A tyrosine flanked by cysteine and methionine stands out in a loop of ABC transporter G family member 3 (ABCG3), from Arabidopsis thaliana. The site around it combines loops with a helical stretch rich in leucine and tyrosine.

Target sequence: IAWKDLTVTMKGKRKYSDKVVKSSNGYAFPGTMTVIMGPAKSGKSTLLRALAGRLPPSAKMYGEVFVNGSKSHMPYGSYGFVERETQLIGSLTVREFLYYSALLQLPGFLFQKRSVVEDAIQAMSLSDYANKLIGGHCYMKGLRSGERRRVSIARELVMRPHILFIDEPLYHLDSVSALLMMVTLKKLASMGCTLVFTIYQSSTEVFGLFDRICLLSNGNTLFFGETLACLQHFSNAGFPCPI

Starting minibinder, 87 residues: SPEDLQRLARKIIELTREVFRALLLAKRGDPEEALRKIEDLERKLQELEDEIGKYSPEEAKYFQDEVEKLREWLEYIRKLIEELLRE

Modelled complex:
Amino acid sequence: IAWKDLTVTMKGKRKYSDKVVKSSNGYAFPGTMTVIMGPAKSGKSTLLRALAGRLPPSAKMYGEVFVNGSKSHMPYGSYGFVERETQLIGSLTVREFLYYSALLQLPGFLFQKRSVVEDAIQAMSLSDYANKLIGGHCYMKGLRSGERRRVSIARELVMRPHILFIDEPLYHLDSVSALLMMVTLKKLASMGCTLVFTIYQSSTEVFGLFDRICLLSNGNTLFFGETLACLQHFSNAGFPCPI
Amino acid sequence: SPEDLQRLARKIIELTREVFRALLLAKRGDPEEALRKIEDLERKLQELEDEIGKYSPEEAKYFQDEVEKLREWLEYIRKLIEELLRE
């Protein structure tokens, strides 16, 4: 996926539109992790949604988005989009939740849906949790936040997407769970899934796993390039990398 | 008591599984029986809500979100089954 001169405006409280993303350029290669980083209100979630074709009706997109060299919008089912907070069903096991999600979204025979579910469980390192209740409170004990986040991503994997957009995969995770999430996503990308996701902050260890970085501030792209080039760019300017 | 709240949690788990089993039954070609199961499950959900209402708001809050999600799923699955019956 690539984008060129991508500008997103939101209808403001006045008659003039506010530019939330300002002439952004970038790309994500197949099988890589491309990270959109920035503080709150930097435009990172808006950029992510623009790339996924998930902008709200109040937003207008200008510029171009290319998927495999085509200007076509991605067909339903060819990509996944994981919201920052995903509603899980605490009364189901991991396998049950993924199975019923697949049952509602995919055509085909029941046997085919089981295969997709098992693949998603394996891909998100959930094999030891597959028969465990998702839970969510003291009377319904279950998964911790890291495992819950991996389940939310696995739900989108049952569609077998080529491109996966994730809004804040590390949201509310401790450092150990965040590292495990990134290692898991790196492995997922290496198996052919293209990942594009947003991150507010990362540790040095997590930062080293990203293939490319799109750094945003107030809608402006401050940097786009490979992770190593990002470190050199800010070091050469006399500033530490802002991550 | 904590034991009573654990019993409520188990009831919610069982009810949730029955709802999704009814969806599976409808998809396997018996939407009429699935609808009957959904109607029975709607009654059981109402009874469960009434039971939860006997607890303090502090205790009940642990289950309110789960019950609301279950009601939403019941309504959604009922509509899917009704569409299958029109075909």
């Amino acid at each position: 996926i690539a984008w060129k001169d991508l500008t997103v405006t939101m209808k403001g409280k006045r008659k003039y539109s506010d530019k939330v993303v300002k002439s952004s350029n970038g790309y994500a290669f197949p099988g890589t992790m491309t990270v959109i980083m920035g503080p709150a209100k930097s435009g990172k979630s808006t950029l992510l949604r623009a790339l996924a074709g998930r902008l709200p009706p109040s937003a207008k997109m200008y510029g171009e988005v290319f998927v495999n060299g085509s200007k076509s919008h991605m067909p339903y089912g060819s990509y996944g989009f994981v919201e920052r907070e995903t509603q899980l069903i605490g009364s189901l096991t991991v396998r049950e939740f993924l199975y019923y999600s697949a049952l509602l979204q995919l055509p085909g025979f029941l046997f085919q849906k089981r295969s997709v579910v098992e693949d998603a469980i394996q891909a998100m390192s959930l094999s030891d949790y597959a028969n465990k209740l998702i839970g969510g409170h003291c009377y319904m004990k279950g998964l911790r936040s890291g495992e819950r986040r991996r389940v939310s991503i696995a739900r989108e994997l049952v569609m077998r997407p080529h491109i996966l957009f994730i809004d804040e995969p590390l949201y509310h995770l401790d450092s150990v769970s965040a590292l495990l999430m990134m290692v898991t996503l790196k492995k997922l990308a290496s198996m052919g899934c293209t990942l594009v996701f947003t991150i507010y902050q990362s540790s040095t260890e997590v930062f080293g796993l990203f293939d490319r970085i799109c750094l945003l501030s107030n809608g402006n792209t401050l940097f786009f390039g490979e992770t190593l080039a990002c470190l050199q760019h800010f070091s050469n300017a006399g500033f530490p990398c802002p991550i | 008591s904590p034991e009573d709240l654990q019993r409520l949690a188990r009831k919610i788990i069982e009810l949730t599984r029955e709802v999704f089993r009814a969806l599976l039954l409808a998809k396997r070609g018996d939407p009429e029986e699935a609808l009957r199961k959904i109607e029975d499950l709607e009654r059981k959900l109402q009874e469960l809500e009434d039971e939860i209402g006997k607890y303090s708001p502090e205790e009940a809050k642990y289950f309110q979100d789960e019950v609301e999600k279950l009601r939403e799923w019941l309504e959604y699955i009922r509509k899917l089954i009704e569409e299958l019956l029109r075909e």

All structures and binding effects here are computed, and none is measured. The binder meets the target through helices 1 and 3. Each variant mutates the parent, the best binder so far, and is compared with it.

What happens with tryptophan in place of both Leu5 and Glu66?

Result: The variant ranks worse, and the parent stays. In helix 1, Trp5 rests on target Tyr139 as leucine does. In helix 3, Trp66 keeps target Met140 and adds His137. However, binder Gln6 and Ala9 lose Tyr139, and Ile12 loses Met140. The bulky rings may crowd their neighbors off the loop, though neither can be blamed alone.

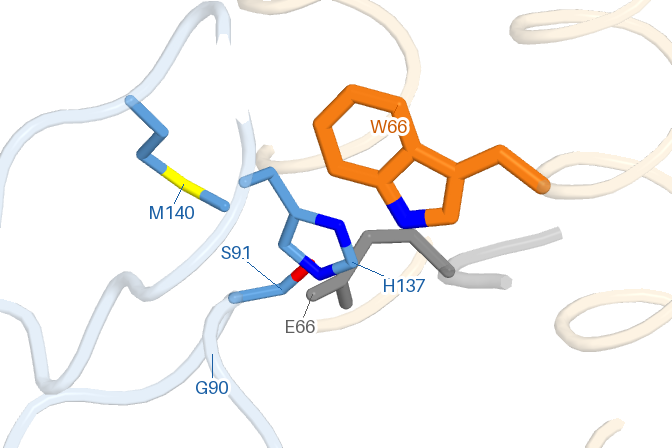
Tryptophan (orange) in place of Glu66 (gray), with target Gly90, Ser91, His137 and Met140 in blue. The close-ups each come from a single predicted structure, whose polar contacts are dashed; some don't hold up in repeat predictions, and the text doesn't count them.

How does glutamate in place of Arg7 fare?

Result: Predicted affinity is essentially unchanged, so the parent stays. Neither side chain at this helix 1 position steadily touches the target, which may be why reversing the charge is tolerated. Hydrogen bonds appear elsewhere, including one from binder Thr16 to target Ser91, while some hydrophobic contact is lost.

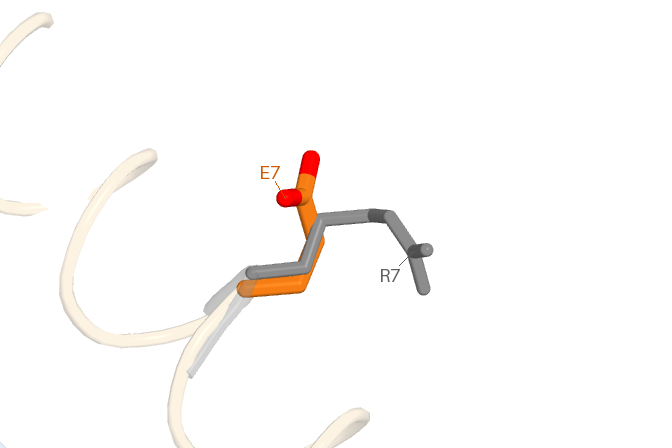
Glutamate in place of Arg7, with no target residue near enough to draw.

What about glutamine in place of Arg28, leucine in place of Phe63 and phenylalanine in place of Leu70?

Result: The calculation slightly disfavors the set, and it is dropped. Gln28 in helix 1 keeps target Leu110. In helix 3, Leu63 holds target Tyr139 but gives up His137, and position 70 has no steady contact either way. Binder Tyr62 and Lys69 lose backbone-mediated hydrogen bonds with target His137 and Leu88, respectively. The mutations' effects cannot be separated here.

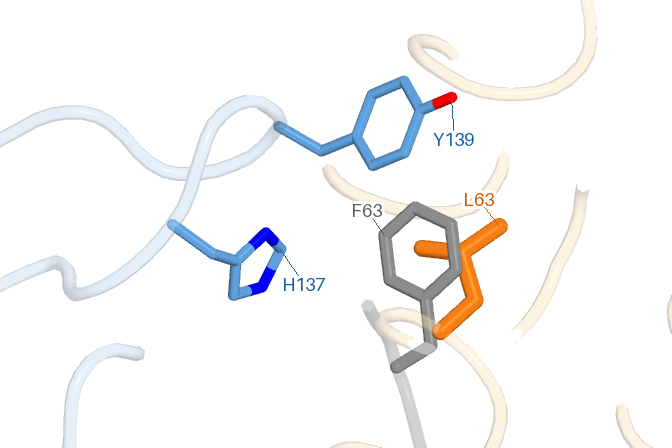
Leucine in place of Phe63, beside target His137 and Tyr139.

What follows from glutamine in place of Arg28 with arginine in place of Glu59?

Result: Predicted affinity falls, and neither mutation is kept. Gln28 meets target Phe111 instead of Leu110, while position 59 in helix 3 remains without a lasting partner. The binder shifts, so its Ile13 trades target Leu133 for His137, and its Leu5 and Ile12 leave target Tyr139 and Met140. This seating may fit the loop less well.

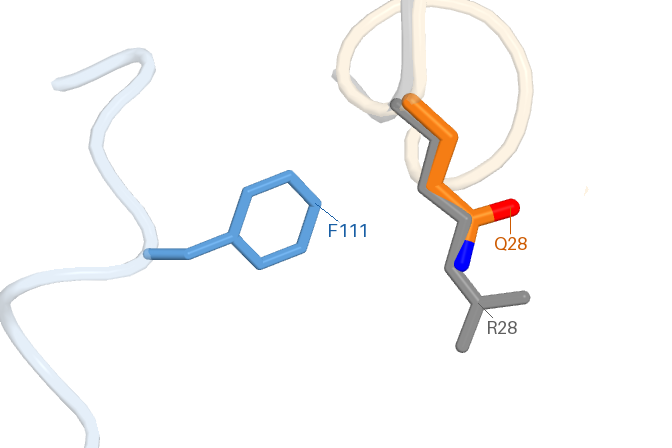
Glutamine in place of Arg28 near target Phe111, with the old binder overlaid on the new pose.

How do arginine in place of Glu14 and phenylalanine in place of Leu74 compare?

Result: This variant is predicted to bind more tightly and becomes the parent. Neither position, in helices 1 and 3 respectively, steadily touches the target before or after. Binder Gln6 gains a hydrogen bond to the backbone of target Tyr139, while binder Lys27 and Lys69 lose their bonds to the target backbone. The contacts do not explain the gain; an effect within the binder is possible.

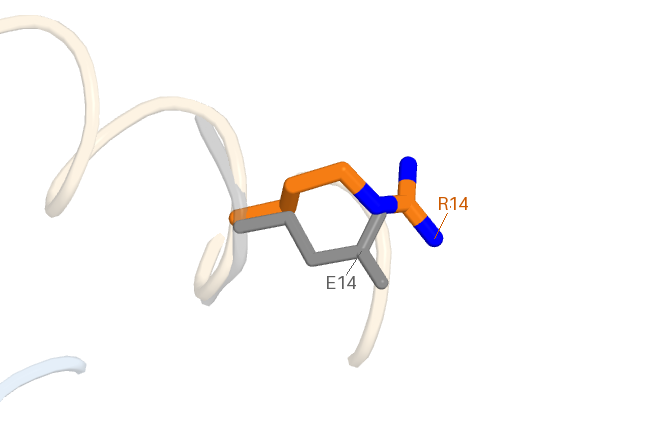
Arginine in place of Glu14, with no target residue close enough to show.

What does glutamine in place of Arg28 do alone?

Result: It ranks about level with the parent and is not kept. Arginine only grazes target Leu110, whereas the shorter, uncharged glutamine settles against it. That closer contact apparently counts for little by itself.

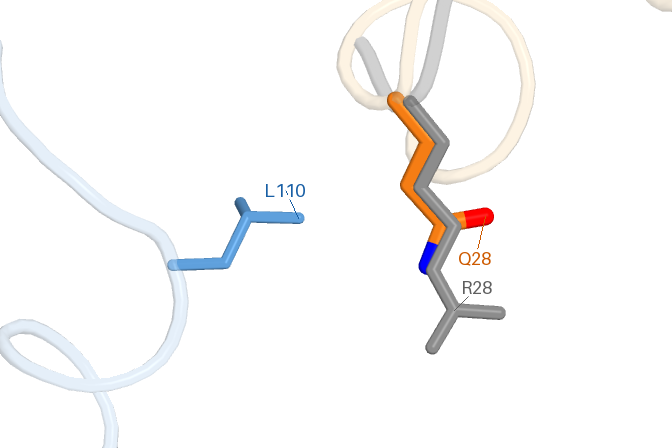
Glutamine in place of Arg28, beside target Leu110.

What comes of glutamate in place of Asp65?

Result: The calculation has no clear preference, and Asp65 stays. The longer side chain keeps the negative charge in helix 3 and just reaches target Gln87, where aspartate has no steady contact. Meanwhile, binder Leu24 exchanges target Leu110 for Phe111, with no evident benefit.

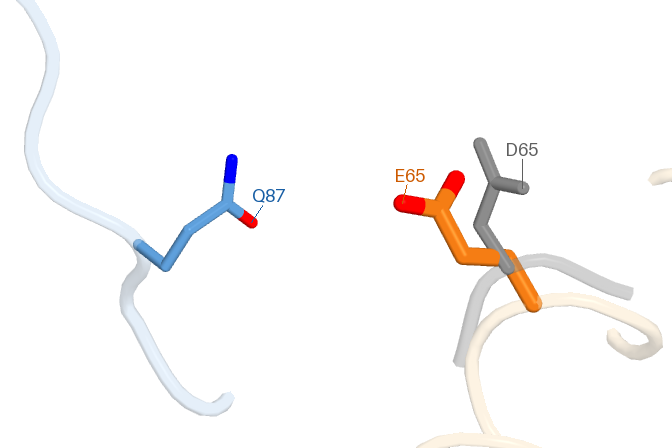
Glutamate in place of Asp65, near target Gln87.

What if glutamine in place of Arg28 accompanies leucine in place of Phe63?

Result: Predicted affinity rises slightly, and both mutations enter the parent. Gln28 firms up the contact with target Leu110, while Leu63 retains target Tyr139 and releases His137. Since Gln28 alone is neutral, the gain plausibly comes from Leu63 or the pairing. The slightly disfavored earlier set also contains this pair, but includes Phe70 and has a different parent.

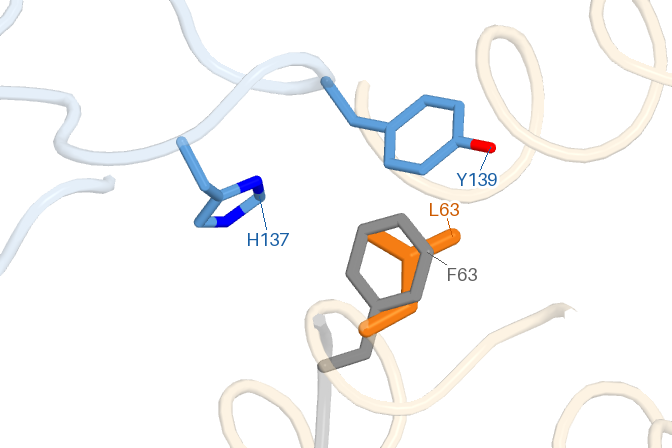
Leucine in place of Phe63, with target His137 and Tyr139.

How does the binder respond to glutamate in place of Lys44?

Result: Its ranking hardly moves, and the parent stays. This helix 2 position makes no lasting target contact with either charge. Binder Ala9 loses target Tyr139 and Met140, and binder Leu23 loses target Leu103, at no apparent cost.

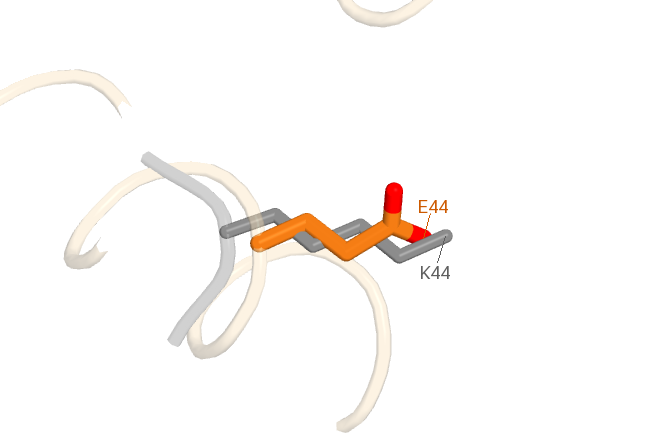
Glutamate in place of Lys44, with no target residue within drawing range.

What is the effect of isoleucine in place of Glu66?

Result: The variant is predicted to bind far more weakly and is discarded. In the parent, Glu66 hydrogen-bonds to target His137 and lies against both it and Met140. Isoleucine's nonpolar side chain cannot make that bond and keeps only Met140. The binder shifts, its Ile13 leaving target Ser91 and its Phe20 leaving target Ile89. A polar partner for His137 may help set the pose, consistent with the poorer ranking of the variant containing Trp66.

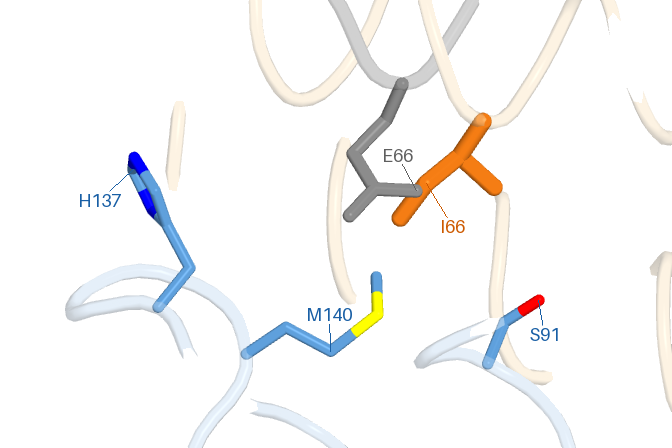
Isoleucine in place of Glu66, with target Ser91, His137 and Met140.

Where does isoleucine in place of Leu80 rank?

Result: It roughly ties with the parent, which stays. Either isomer at this helix 3 position merely brushes target Leu104, so the branching probably matters little. Binder Tyr76 gains contact with Leu104, while binder Gln6 and Ala9 lose packing against target Tyr139 and Met140, respectively.

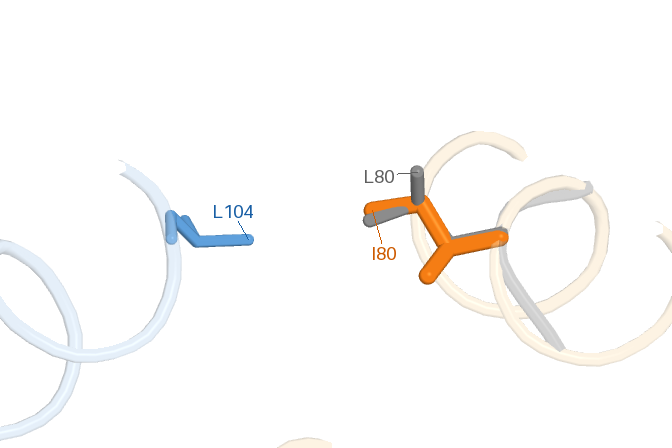
Isoleucine in place of Leu80, near target Leu104.

And isoleucine in place of both Leu45 and Leu80?

Result: Predicted affinity holds about steady, and neither is carried forward. Position 45 in helix 2 stays out of regular contact, and position 80 still skims target Leu104. Binder Lys27 and Tyr76 pick up target Phe111 and Leu104, while binder Leu24 and Gln28 let go of target Leu110. These exchanges may cancel out.

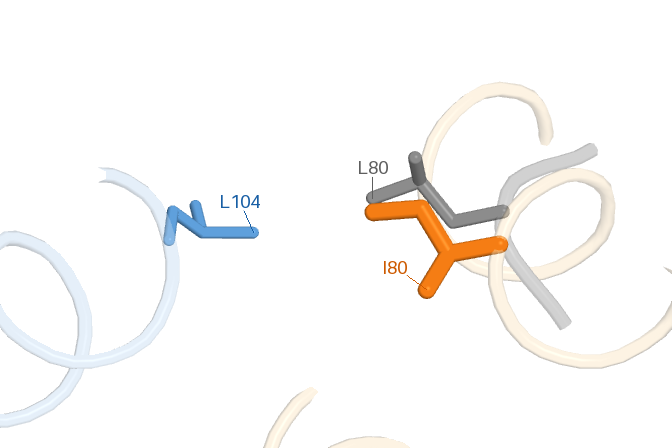
Isoleucine in place of Leu80 in the double variant, near target Leu104.

What does leucine in place of Val19 bring?

Result: It is slightly favored by the calculation and joins the parent. Neither residue at this helix 1 position steadily contacts the target, although binder Tyr62 now reaches target Tyr139. The larger side chain might adjust packing between the binder's helices, but the contacts offer no direct explanation.

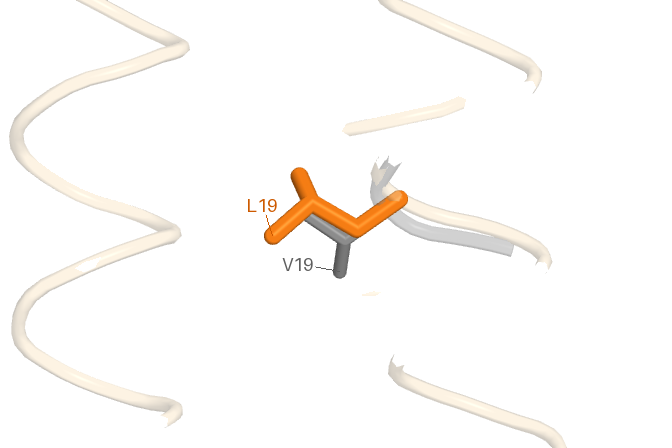
Leucine in place of Val19, with no target residue near enough to appear.

How does leucine in place of Phe20 turn out?

Result: Predicted affinity falls sharply, so Phe20 stays. Its ring extends from helix 1 to target Ile89, Leu92 and Tyr100. Leucine keeps Tyr100 but loses Ile89 and Leu92, meeting the target's charged Glu96 instead. The hydrogen bond from binder Glu66 to target His137 also disappears. A broad aromatic ring seems to cover this hydrophobic patch as leucine cannot.

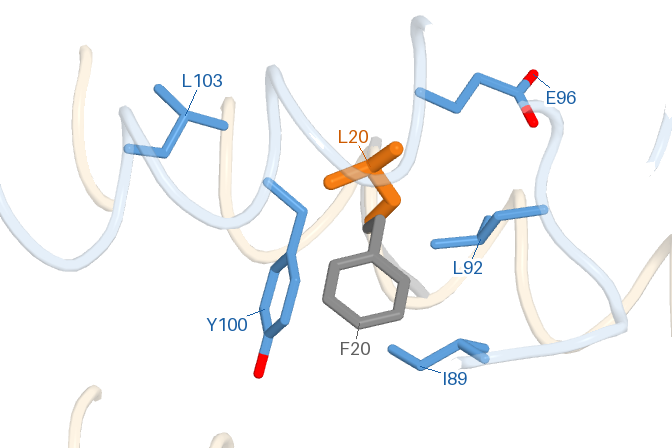
Leucine in place of Phe20, among target Ile89, Leu92, Glu96, Tyr100 and Leu103.

The best design overall carries arginine in place of Glu14, leucine in place of Val19, glutamine in place of Arg28, leucine in place of Phe63 and phenylalanine in place of Leu74. It ranks far better than the start, with moderate confidence in its predicted interface.

Final sequence: SPEDLQRLARKIIRLTRELFRALLLAKQGDPEEALRKIEDLERKLQELEDEIGKYSPEEAKYLQDEVEKLREWFEYIRKLIEELLRE

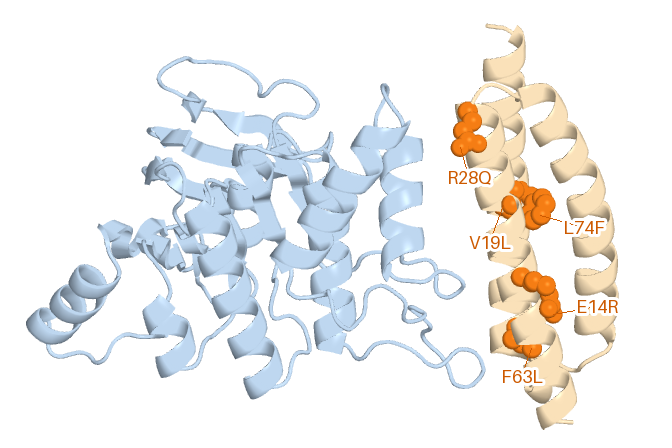
The final complex, with the target pale blue, the binder pale orange and side chains that differ from the start as orange spheres.

What does this target want from a binder?

The predictions most clearly favor an aromatic ring at binder position 20, against target Ile89, Leu92 and Tyr100, and glutamate at 66, hydrogen-bonded to target His137. Binder Leu5, Ala9, Ile12, Ile13, Tyr62 and Leu63 give a largely nonpolar surface to the loop bearing target Tyr139 and Met140. The modelled interface also retains a salt bridge from binder Arg17 to target Glu96, and binder Trp73 against target Ile89 and Leu104, though no variant tests these.

The calculation also favors Arg14 with Phe74 and, slightly, Leu19, all without steady target contact, and it mildly prefers Gln28 with Leu63. It is indifferent to charge reversal at 7 or 44 and to conservative changes at 65 and 80. It advises against shrinking Phe20 to leucine, making position 66 hydrophobic, or placing tryptophans at 5 and 66 together.